The target is a HigA family addiction module antitoxin from Xanthocytophaga, or possibly one domain of it.

Target sequence: MEKEHPMHPGILLKKQLQSANIKAKFVAEKIHVSNSQFGDILNGKRRITPKIALLLEKEFGYRAKEWVRLQADYELELERIEMVNGVNESTL

Starting nanobody, numbered sequentially rather than by an antibody scheme: EVQLQASGGGLVQAGGSLRLSCAASRSLSDFFSMGWYRQAPGKQRELVASILGGGSTKYPDSVKGRFAISRDNAENTVYLQMNSLKPEDTAVYYCNTVGFSADAFWGQGTQVTVSS

Co-folded model of the target and the binder:
């Protein structure tokens, strides 16, 4: 069994917005971040910080702790994969 | 599982008002967002109102200023107040919710018919 890549919590947020038919620009304006910063979050290139998690909770409900937990879980799993891959890649 | 029950449709003259209700089988705090959609015969389903879990609302230009989404958390119910109705508003109206898993749940439609 591999080998599923960990999913950045921003990808989940992207799916939520798509399912709800909500444009990213609308959310970026509400949480006071630039469109490019928010786009990076939705594409998994920028972390959901505790500050962003609290702003998302304000807009979408009680999920600040869940965003923080999901981000930490992602980072932990990514580090596990990178430690394994780092061993393999250092032999190349 | 989420069950949604939409009601309040009917026949109304142009310029009139209707209020649609959508009763949810669980707390509205369980949802990322809630919304109303409509579909006229031969047309694609379109969003007409959404309310985010934190209370912010959004409307397309076609209904902005005429429709208002709201909710009653104690009754697990989402409302759509429709004012200044036009014949073009004739459609089947559906409520939906999006959970934090990104899964969407849909109610049965309620028919709104606006006569001239």
């Amino acid at each position: 069994m591999e080998k599923e890549h960990p999913m950045h919590p921003g990808i989940l947020l992207k799916k939520q917005l798509q399912s709800a038919n909500i444009k990213a620009k609308f959310v970026a304006e509400k949480i006071h971040v630039s469109n490019s910063q928010f786009g990076d979050i939705l594409n998994g290139k920028r972390r959901i910080t505790p500050k962003i998690a609290l702003l998302l909770e304000k807009e979408f409900g009680y999920r600040a702790k869940e965003w923080v937990r999901l981000q930490a879980d992602y980072e932990l799993e990514l580090e596990r994969i990178e430690m394994v891959n780092g061993v393999n890649e250092s032999t190349l | 599982e989420v069950q949604l029950q939409a009601s309040g449709g009917g026949l109304v003259q142009a310029g009139g008002s209707l209020r649609l209700s959508c009763a949810a089988s669980r707390s509205l705090s369980d949802f990322f967002s809630m919304g109303w959609y409509r579909q006229a015969p031969g047309k694609q389903r379109e969003l007409v109102a959404s309310i985010l879990g934190g209370g912010s609302t959004k409307y397309p230009d076609s209904v902005k200023g005429r429709f208002a989404i709201s909710r009653d958390n104690a009754e697990n119910t989402v409302y759509l107040q429709m004012n200044s109705l036009k014949p073009e508003d004739t459609a089947v109206y559906y409520c939906n919710t999006v959970g934090f898993s990104a899964d969407a749940f849909w109610g049965q439609g309620t028919q709104v018919t606006v006569s001239s």

All structures and outcomes here are computed predictions, not measurements, and real binding may differ.

## Variant 1

What does Phe32→Tyr + Gly53→Asp do to binding?

Predicted binding suffers badly, so the starting design remains the reference, the best design so far on which each variant is built. Binder Phe32 in CDR1 originally nestles among target Leu13, Gln16, Leu17, Ala20 and Phe60, while Gly53 in CDR2 grazes target Glu59, Phe60 and Gly61. The variant cannot be placed reliably on the target. A hydroxyl in a greasy patch or a negative charge near Glu59 could be responsible.

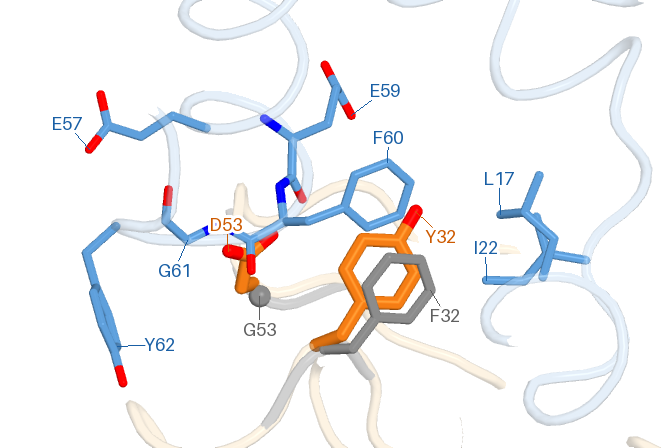
Phe32→Tyr + Gly53→Asp laid onto the reference pose, with old side chains gray, new ones orange and target residues, including Leu17, Glu59 and Phe60, blue. These views use one predicted model apiece and draw its polar contacts as dashes; the text goes by what most predictions agree on, which may be fewer bonds.

## Variant 2

Would Ser101→Tyr make the binder better?

Probably not; it looks worse in the prediction and is dropped. Ser101 in CDR3 only brushes target Leu12. Tyrosine rests against that leucine, and binder Asp30 and Phe32 gain contacts with target Tyr62. These added contacts do not explain the decline.

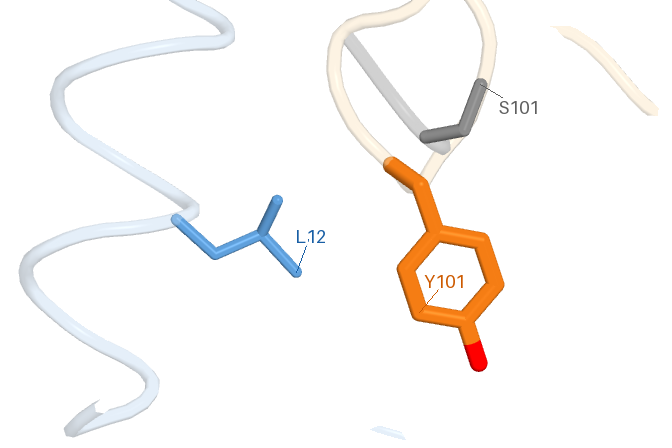
Ser101→Tyr beside target Leu12.

## Variant 3

Would Ser29→Asn + Phe32→Trp bind any differently from the reference?

Yes, it is predicted to bind far more weakly, and neither swap is kept. Binder Ser29 has no lasting target contact, whereas Phe32 lies against the patch around target Leu17 and Phe60. No dependable binding arrangement emerges for the variant. Tryptophan may be too large for that patch, though an effect of Asn29 on the binder's loop cannot be excluded.

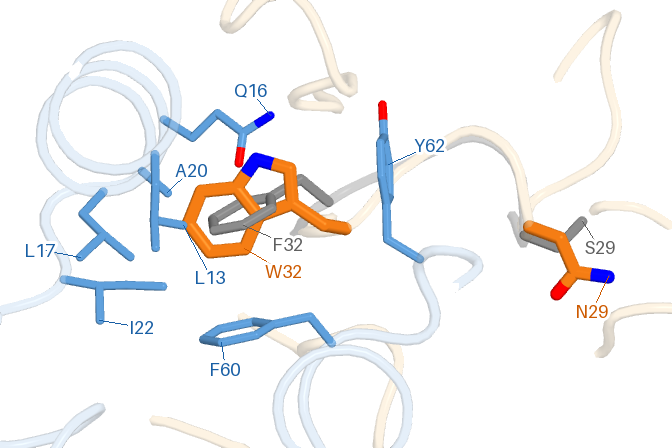
Ser29→Asn + Phe32→Trp, with target Leu13, Leu17, Ala20 and Phe60.

## Variant 4

Does Phe100→Arg make the association less stable?

Yes, the modelled association loses stability, so Phe100 stays in CDR3. Arginine preserves the backbone hydrogen bond to target Gln16 and the packing against Tyr62, and adds a salt bridge to target Glu66. Elsewhere, binder Phe32 shifts from target Phe60 to Tyr62, binder Gly54 moves its backbone bond from Glu59 to Phe60, and binder Ser56 loses its bond to Glu59. This rearrangement may cost more than the salt bridge returns.

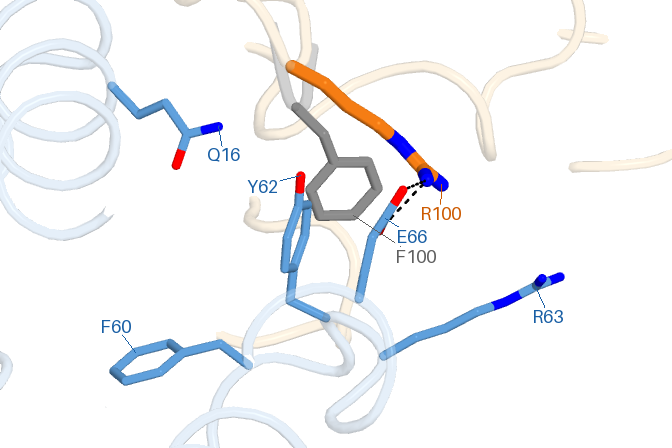
Phe100→Arg with target Gln16, Tyr62 and Glu66.

## Variant 5

How does Gly54→Leu + Val98→Trp affect binding?

Computed binding deteriorates sharply, and the reference stands. Binder Gly54 normally forms a backbone-to-backbone hydrogen bond with target Glu59, and binder Val98 sits against target Ser19 and Ala20. With both enlarged, the nanobody's placement becomes uncertain. Either bulky side chain might prevent a close approach.

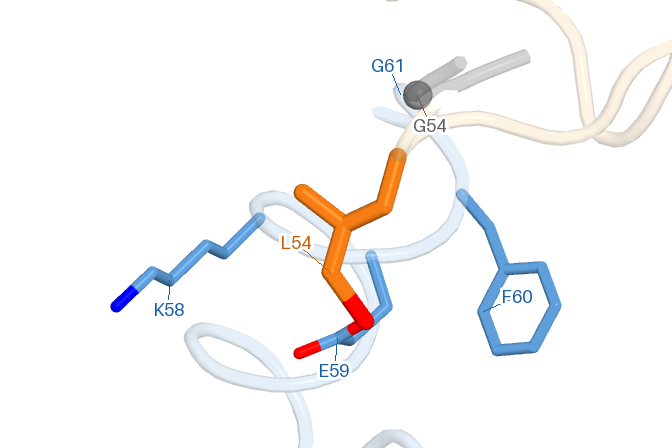
Gly54→Leu near target Lys58, Glu59, Phe60 and Gly61.

## Variant 6

Would Val98→Ala + Phe100→Leu improve the binder?

Probably not; the prediction is much worse, and both swaps are discarded. In the reference, these CDR3 side chains cover target Ser19, Ala20 and Tyr62. Their smaller replacements yield no convincing complex, perhaps because too little nonpolar surface meets the target. Neither swap can be blamed individually.

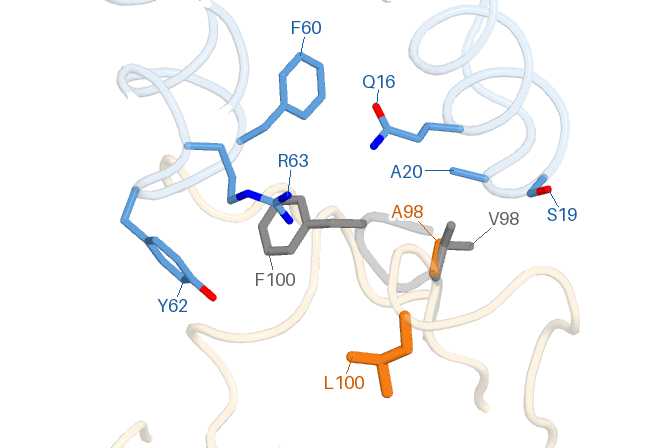
Val98→Ala + Phe100→Leu laid onto the reference pose, near target Gln16, Ser19, Ala20 and Tyr62.

## Variant 7

Would Phe32→Tyr + Asn96→Asp change how tightly the binder holds?

Yes, its hold is expected to be far weaker, so the reference is unchanged. Binder Asn96 has no steady target partner, while Phe32 occupies the patch around target Leu17. The variant has no trustworthy docked position. Both variants carrying Tyr32 fare badly, which casts suspicion on its hydroxyl, but each also introduces an aspartate.

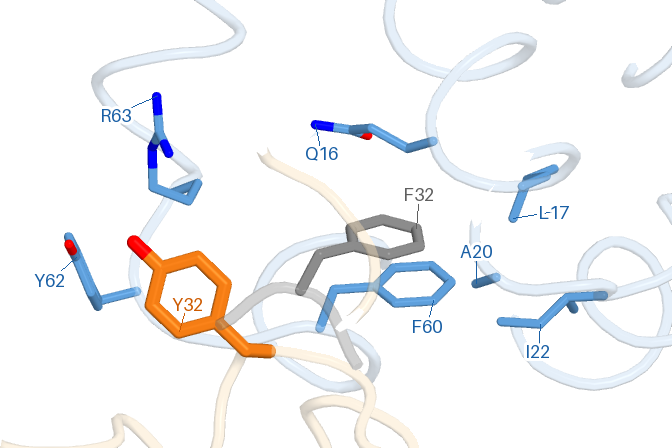
Phe32→Tyr laid onto the reference pose, among target Leu17, Ala20, Ile22 and Phe60.

## Variant 8

Does Leu52→Ser destabilise the association?

No, the predicted association becomes more stable, and this variant is the new reference. Leu52 in CDR2 leans on target Ile22 and Phe60. Serine gives up Ile22, retains Phe60 and hydrogen-bonds to the backbone of target Glu59. A small polar side chain seems to suit this spot, where nonpolar surface borders an accessible backbone.

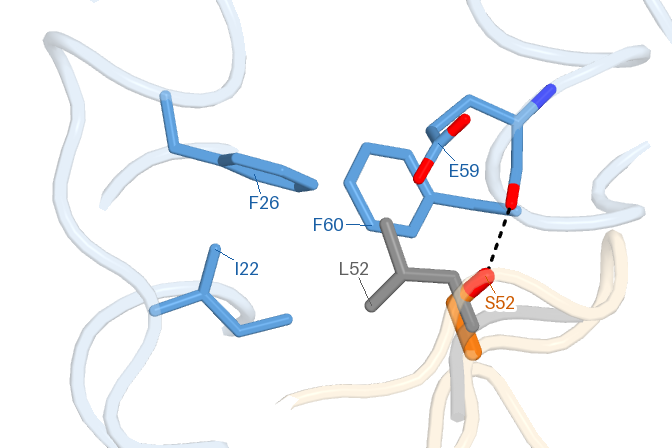
Leu52→Ser with target Ile22, Phe26, Glu59 and Phe60.

## Variant 9

What is the effect of Gly53→Thr + Ser101→Asn?

Binding suffers greatly in the model, and the pair is left behind. Binder Thr53 presses against target Gly61, which glycine only skims, and Asn101 touches target Leu12 as lightly as serine does. The contacts do not account for so large a drop or show which swap causes it.

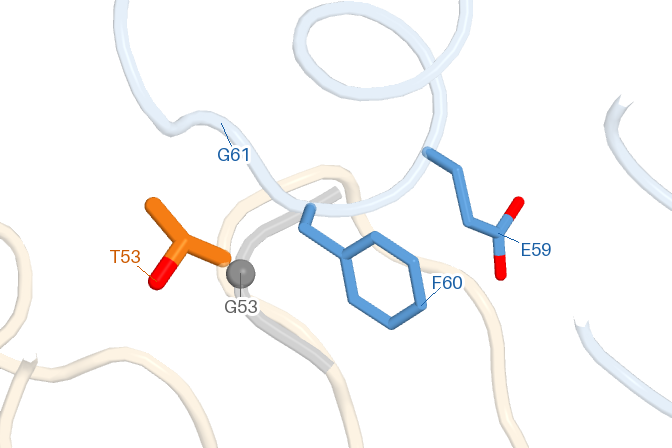
Gly53→Thr beside target Glu59, Phe60 and Gly61.

## Variant 10

Would Ser33→Phe give a better binder?

Probably not; it is computed to be far worse, so Ser33 stays in CDR1. Serine scarcely reaches target Ala20 and Ile22, whereas phenylalanine engages both, along with Leu17, Phe60 and Tyr62. Neighbouring binder Phe32, however, loses target Leu13, Leu17 and Ala20 and picks up Tyr62. The two rings apparently compete for one patch, and new contacts from binder Ser56 to target Glu59 and Phe60 do not compensate.

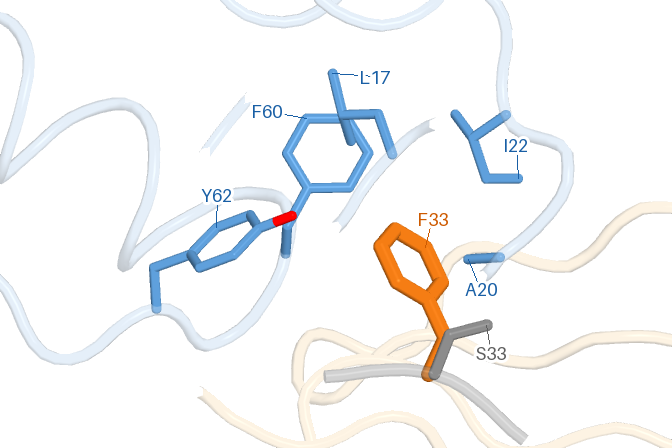
Ser33→Phe among target Leu17, Ala20, Ile22, Phe60 and Tyr62.

## Variant 11

Would the nanobody bind any differently with Lys58→Gln?

Yes, it is predicted to bind more strongly, and Gln58 joins Ser52 in the reference. The binder's lysine makes only glancing contact with target Asn21 and Lys23, while glutamine settles against target Phe26. Besides adding this packing, removing a positive charge near Lys23 plausibly relieves repulsion.

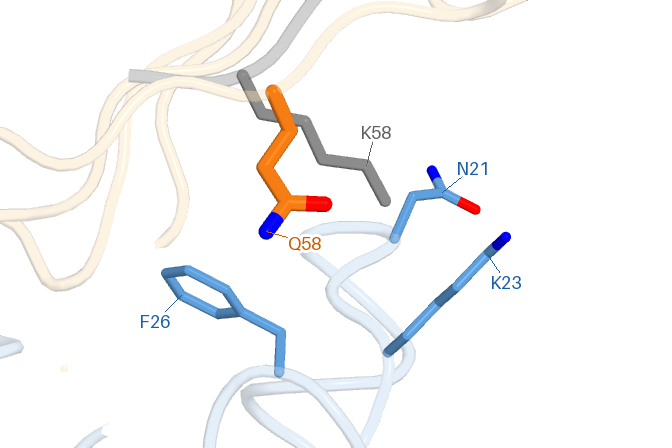
Binder Lys58→Gln with target Asn21, Lys23 and Phe26.

## Variant 12

Does Ala102→Gly make the complex less stable?

No, computed stability is about the same, and the reference keeps Ala102. Glycine retains the backbone hydrogen bond to target Ser19 but loses alanine's packing against target Lys15 and Gln16. Binder Asp103 gains a salt bridge to Lys15, which may offset the missing methyl group.

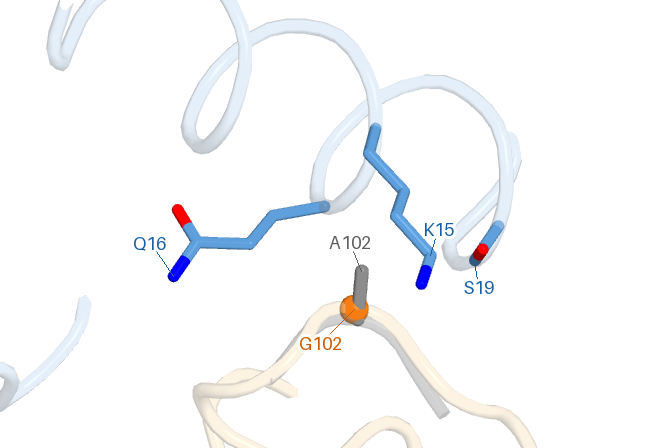
Ala102→Gly beside target Lys15, Gln16 and Ser19.

## Variant 13

How does binding respond to Phe31→Trp + Phe100→Ser?

It is predicted to suffer severely, and neither swap is adopted. Binder Phe31 only just meets target Phe60, but Phe100 lies over target Gly61 and Tyr62 and bonds through its backbone to Gln16. The model finds no reliable fit for the variant. Losing the Phe100 ring is a plausible cause, although the larger Trp31 may contribute.

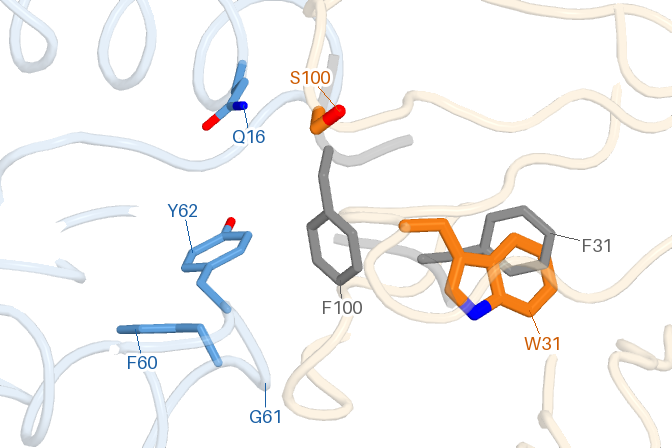
Phe31→Trp + Phe100→Ser with target Gln16, Phe60, Gly61 and Tyr62.

## Variant 14

Would Phe32→Leu be an improvement?

Probably not; it looks far worse in the model, and Phe32 is retained. Leucine still reaches target Gln16 and Phe60 but loses Leu13, Leu17 and Ala20. Because this swap comes alone, it suggests that hydrophobicity is not enough here, and that the patch favors the size and flat shape of a phenyl ring.

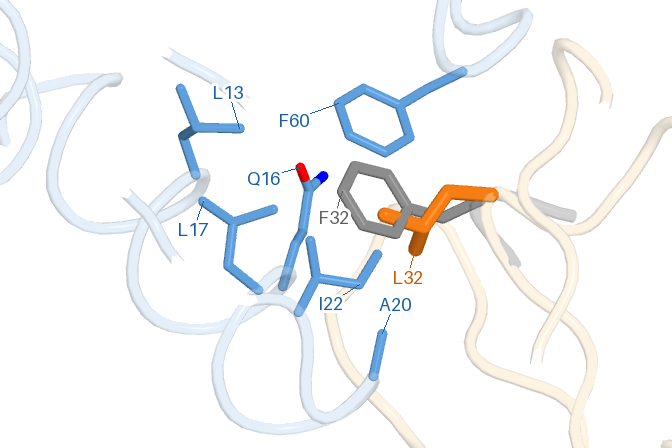
Phe32→Leu among target Leu13, Gln16, Leu17, Ala20 and Phe60.

## Variant 15

Would Ser56→Ala alter the strength of binding?

Yes, binding is expected to weaken, so Ser56 remains in CDR2. Both side chains touch target Phe26, but alanine lacks the hydroxyl that bonds to target Glu59. Binder Ser52 also loses a hydrogen bond to Glu59, suggesting that the serines work together to hold that glutamate.

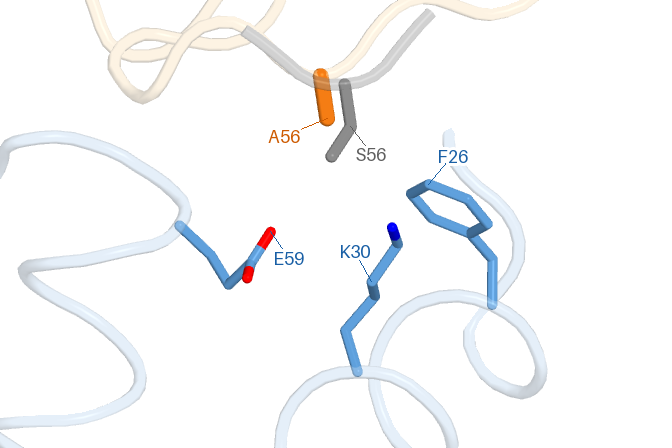
Ser56→Ala with target Phe26, Lys30 and Glu59.

## Variant 16

Does Ser50→Val + Gly53→His loosen the association?

No, the modelled association grows more stable, and both swaps enter the reference. Binder Ser50 has no persistent target contact, whereas valine meets target Ile22. His53 lies against target Phe60 and Gly61, a region glycine merely grazes. Binder Gln58 also gains packing with Ile22 and a hydrogen bond to the backbone of target Lys23. Fuller coverage of nonpolar surface may explain the gain, but neither swap can be credited alone.

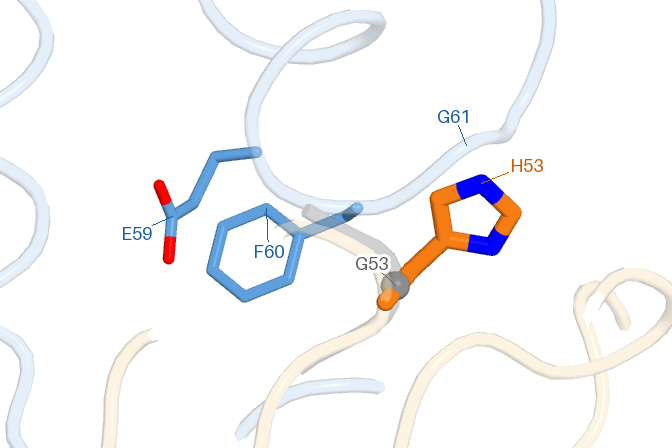
Gly53→His beside target Glu59, Phe60 and Gly61.

## The resulting design

Which design comes out best overall?

It carries Ser50→Val + Leu52→Ser + Gly53→His + Lys58→Gln, all in CDR2. It is predicted to be far better than the starting nanobody, with a confidently modelled interface.

Final sequence: EVQLQASGGGLVQAGGSLRLSCAASRSLSDFFSMGWYRQAPGKQRELVAVISHGGSTQYPDSVKGRFAISRDNAENTVYLQMNSLKPEDTAVYYCNTVGFSADAFWGQGTQVTVSS

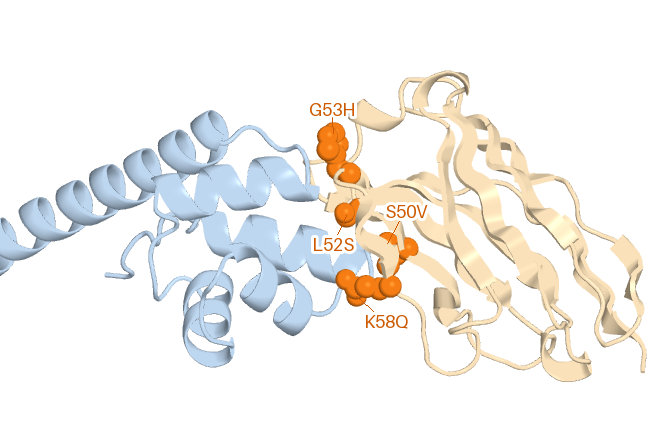
The whole final complex, with the target pale blue, the binder pale orange and side chains that differ from the start as orange spheres.

## What does this target want from a binder?

The predictions favor phenylalanine at binder position 32, against target Gln16, Leu17, Ala20 and Phe60. In CDR3 they favor Phe100 over target Gly61 and Tyr62, with compact Val98 and Ala102 along the helix bearing target Ser19; glycine also serves at 102. Framework Tyr37 and Leu47 meet target Asn21, though neither is varied.

In CDR2, they favor small hydroxyl side chains at 52 and 56 to bond with target Glu59, and neutral glutamine at 58 near target Lys23 and Phe26. Val50 and His53 are favored as a pair, covering target Ile22, Phe60 and Gly61.

They disfavor leucine at binder position 32, a competing ring at 33, alanine at 56, arginine at 100 and tyrosine at 101. Tyrosine or tryptophan at 32, aspartate or threonine at 53, bulk at 54, resizing 98 and shrinking 100 are also suspect, though seen only in paired swaps. Extra contacts appear to be a poor trade when they displace binder Phe32 or break the hydrogen bonds to target Glu59.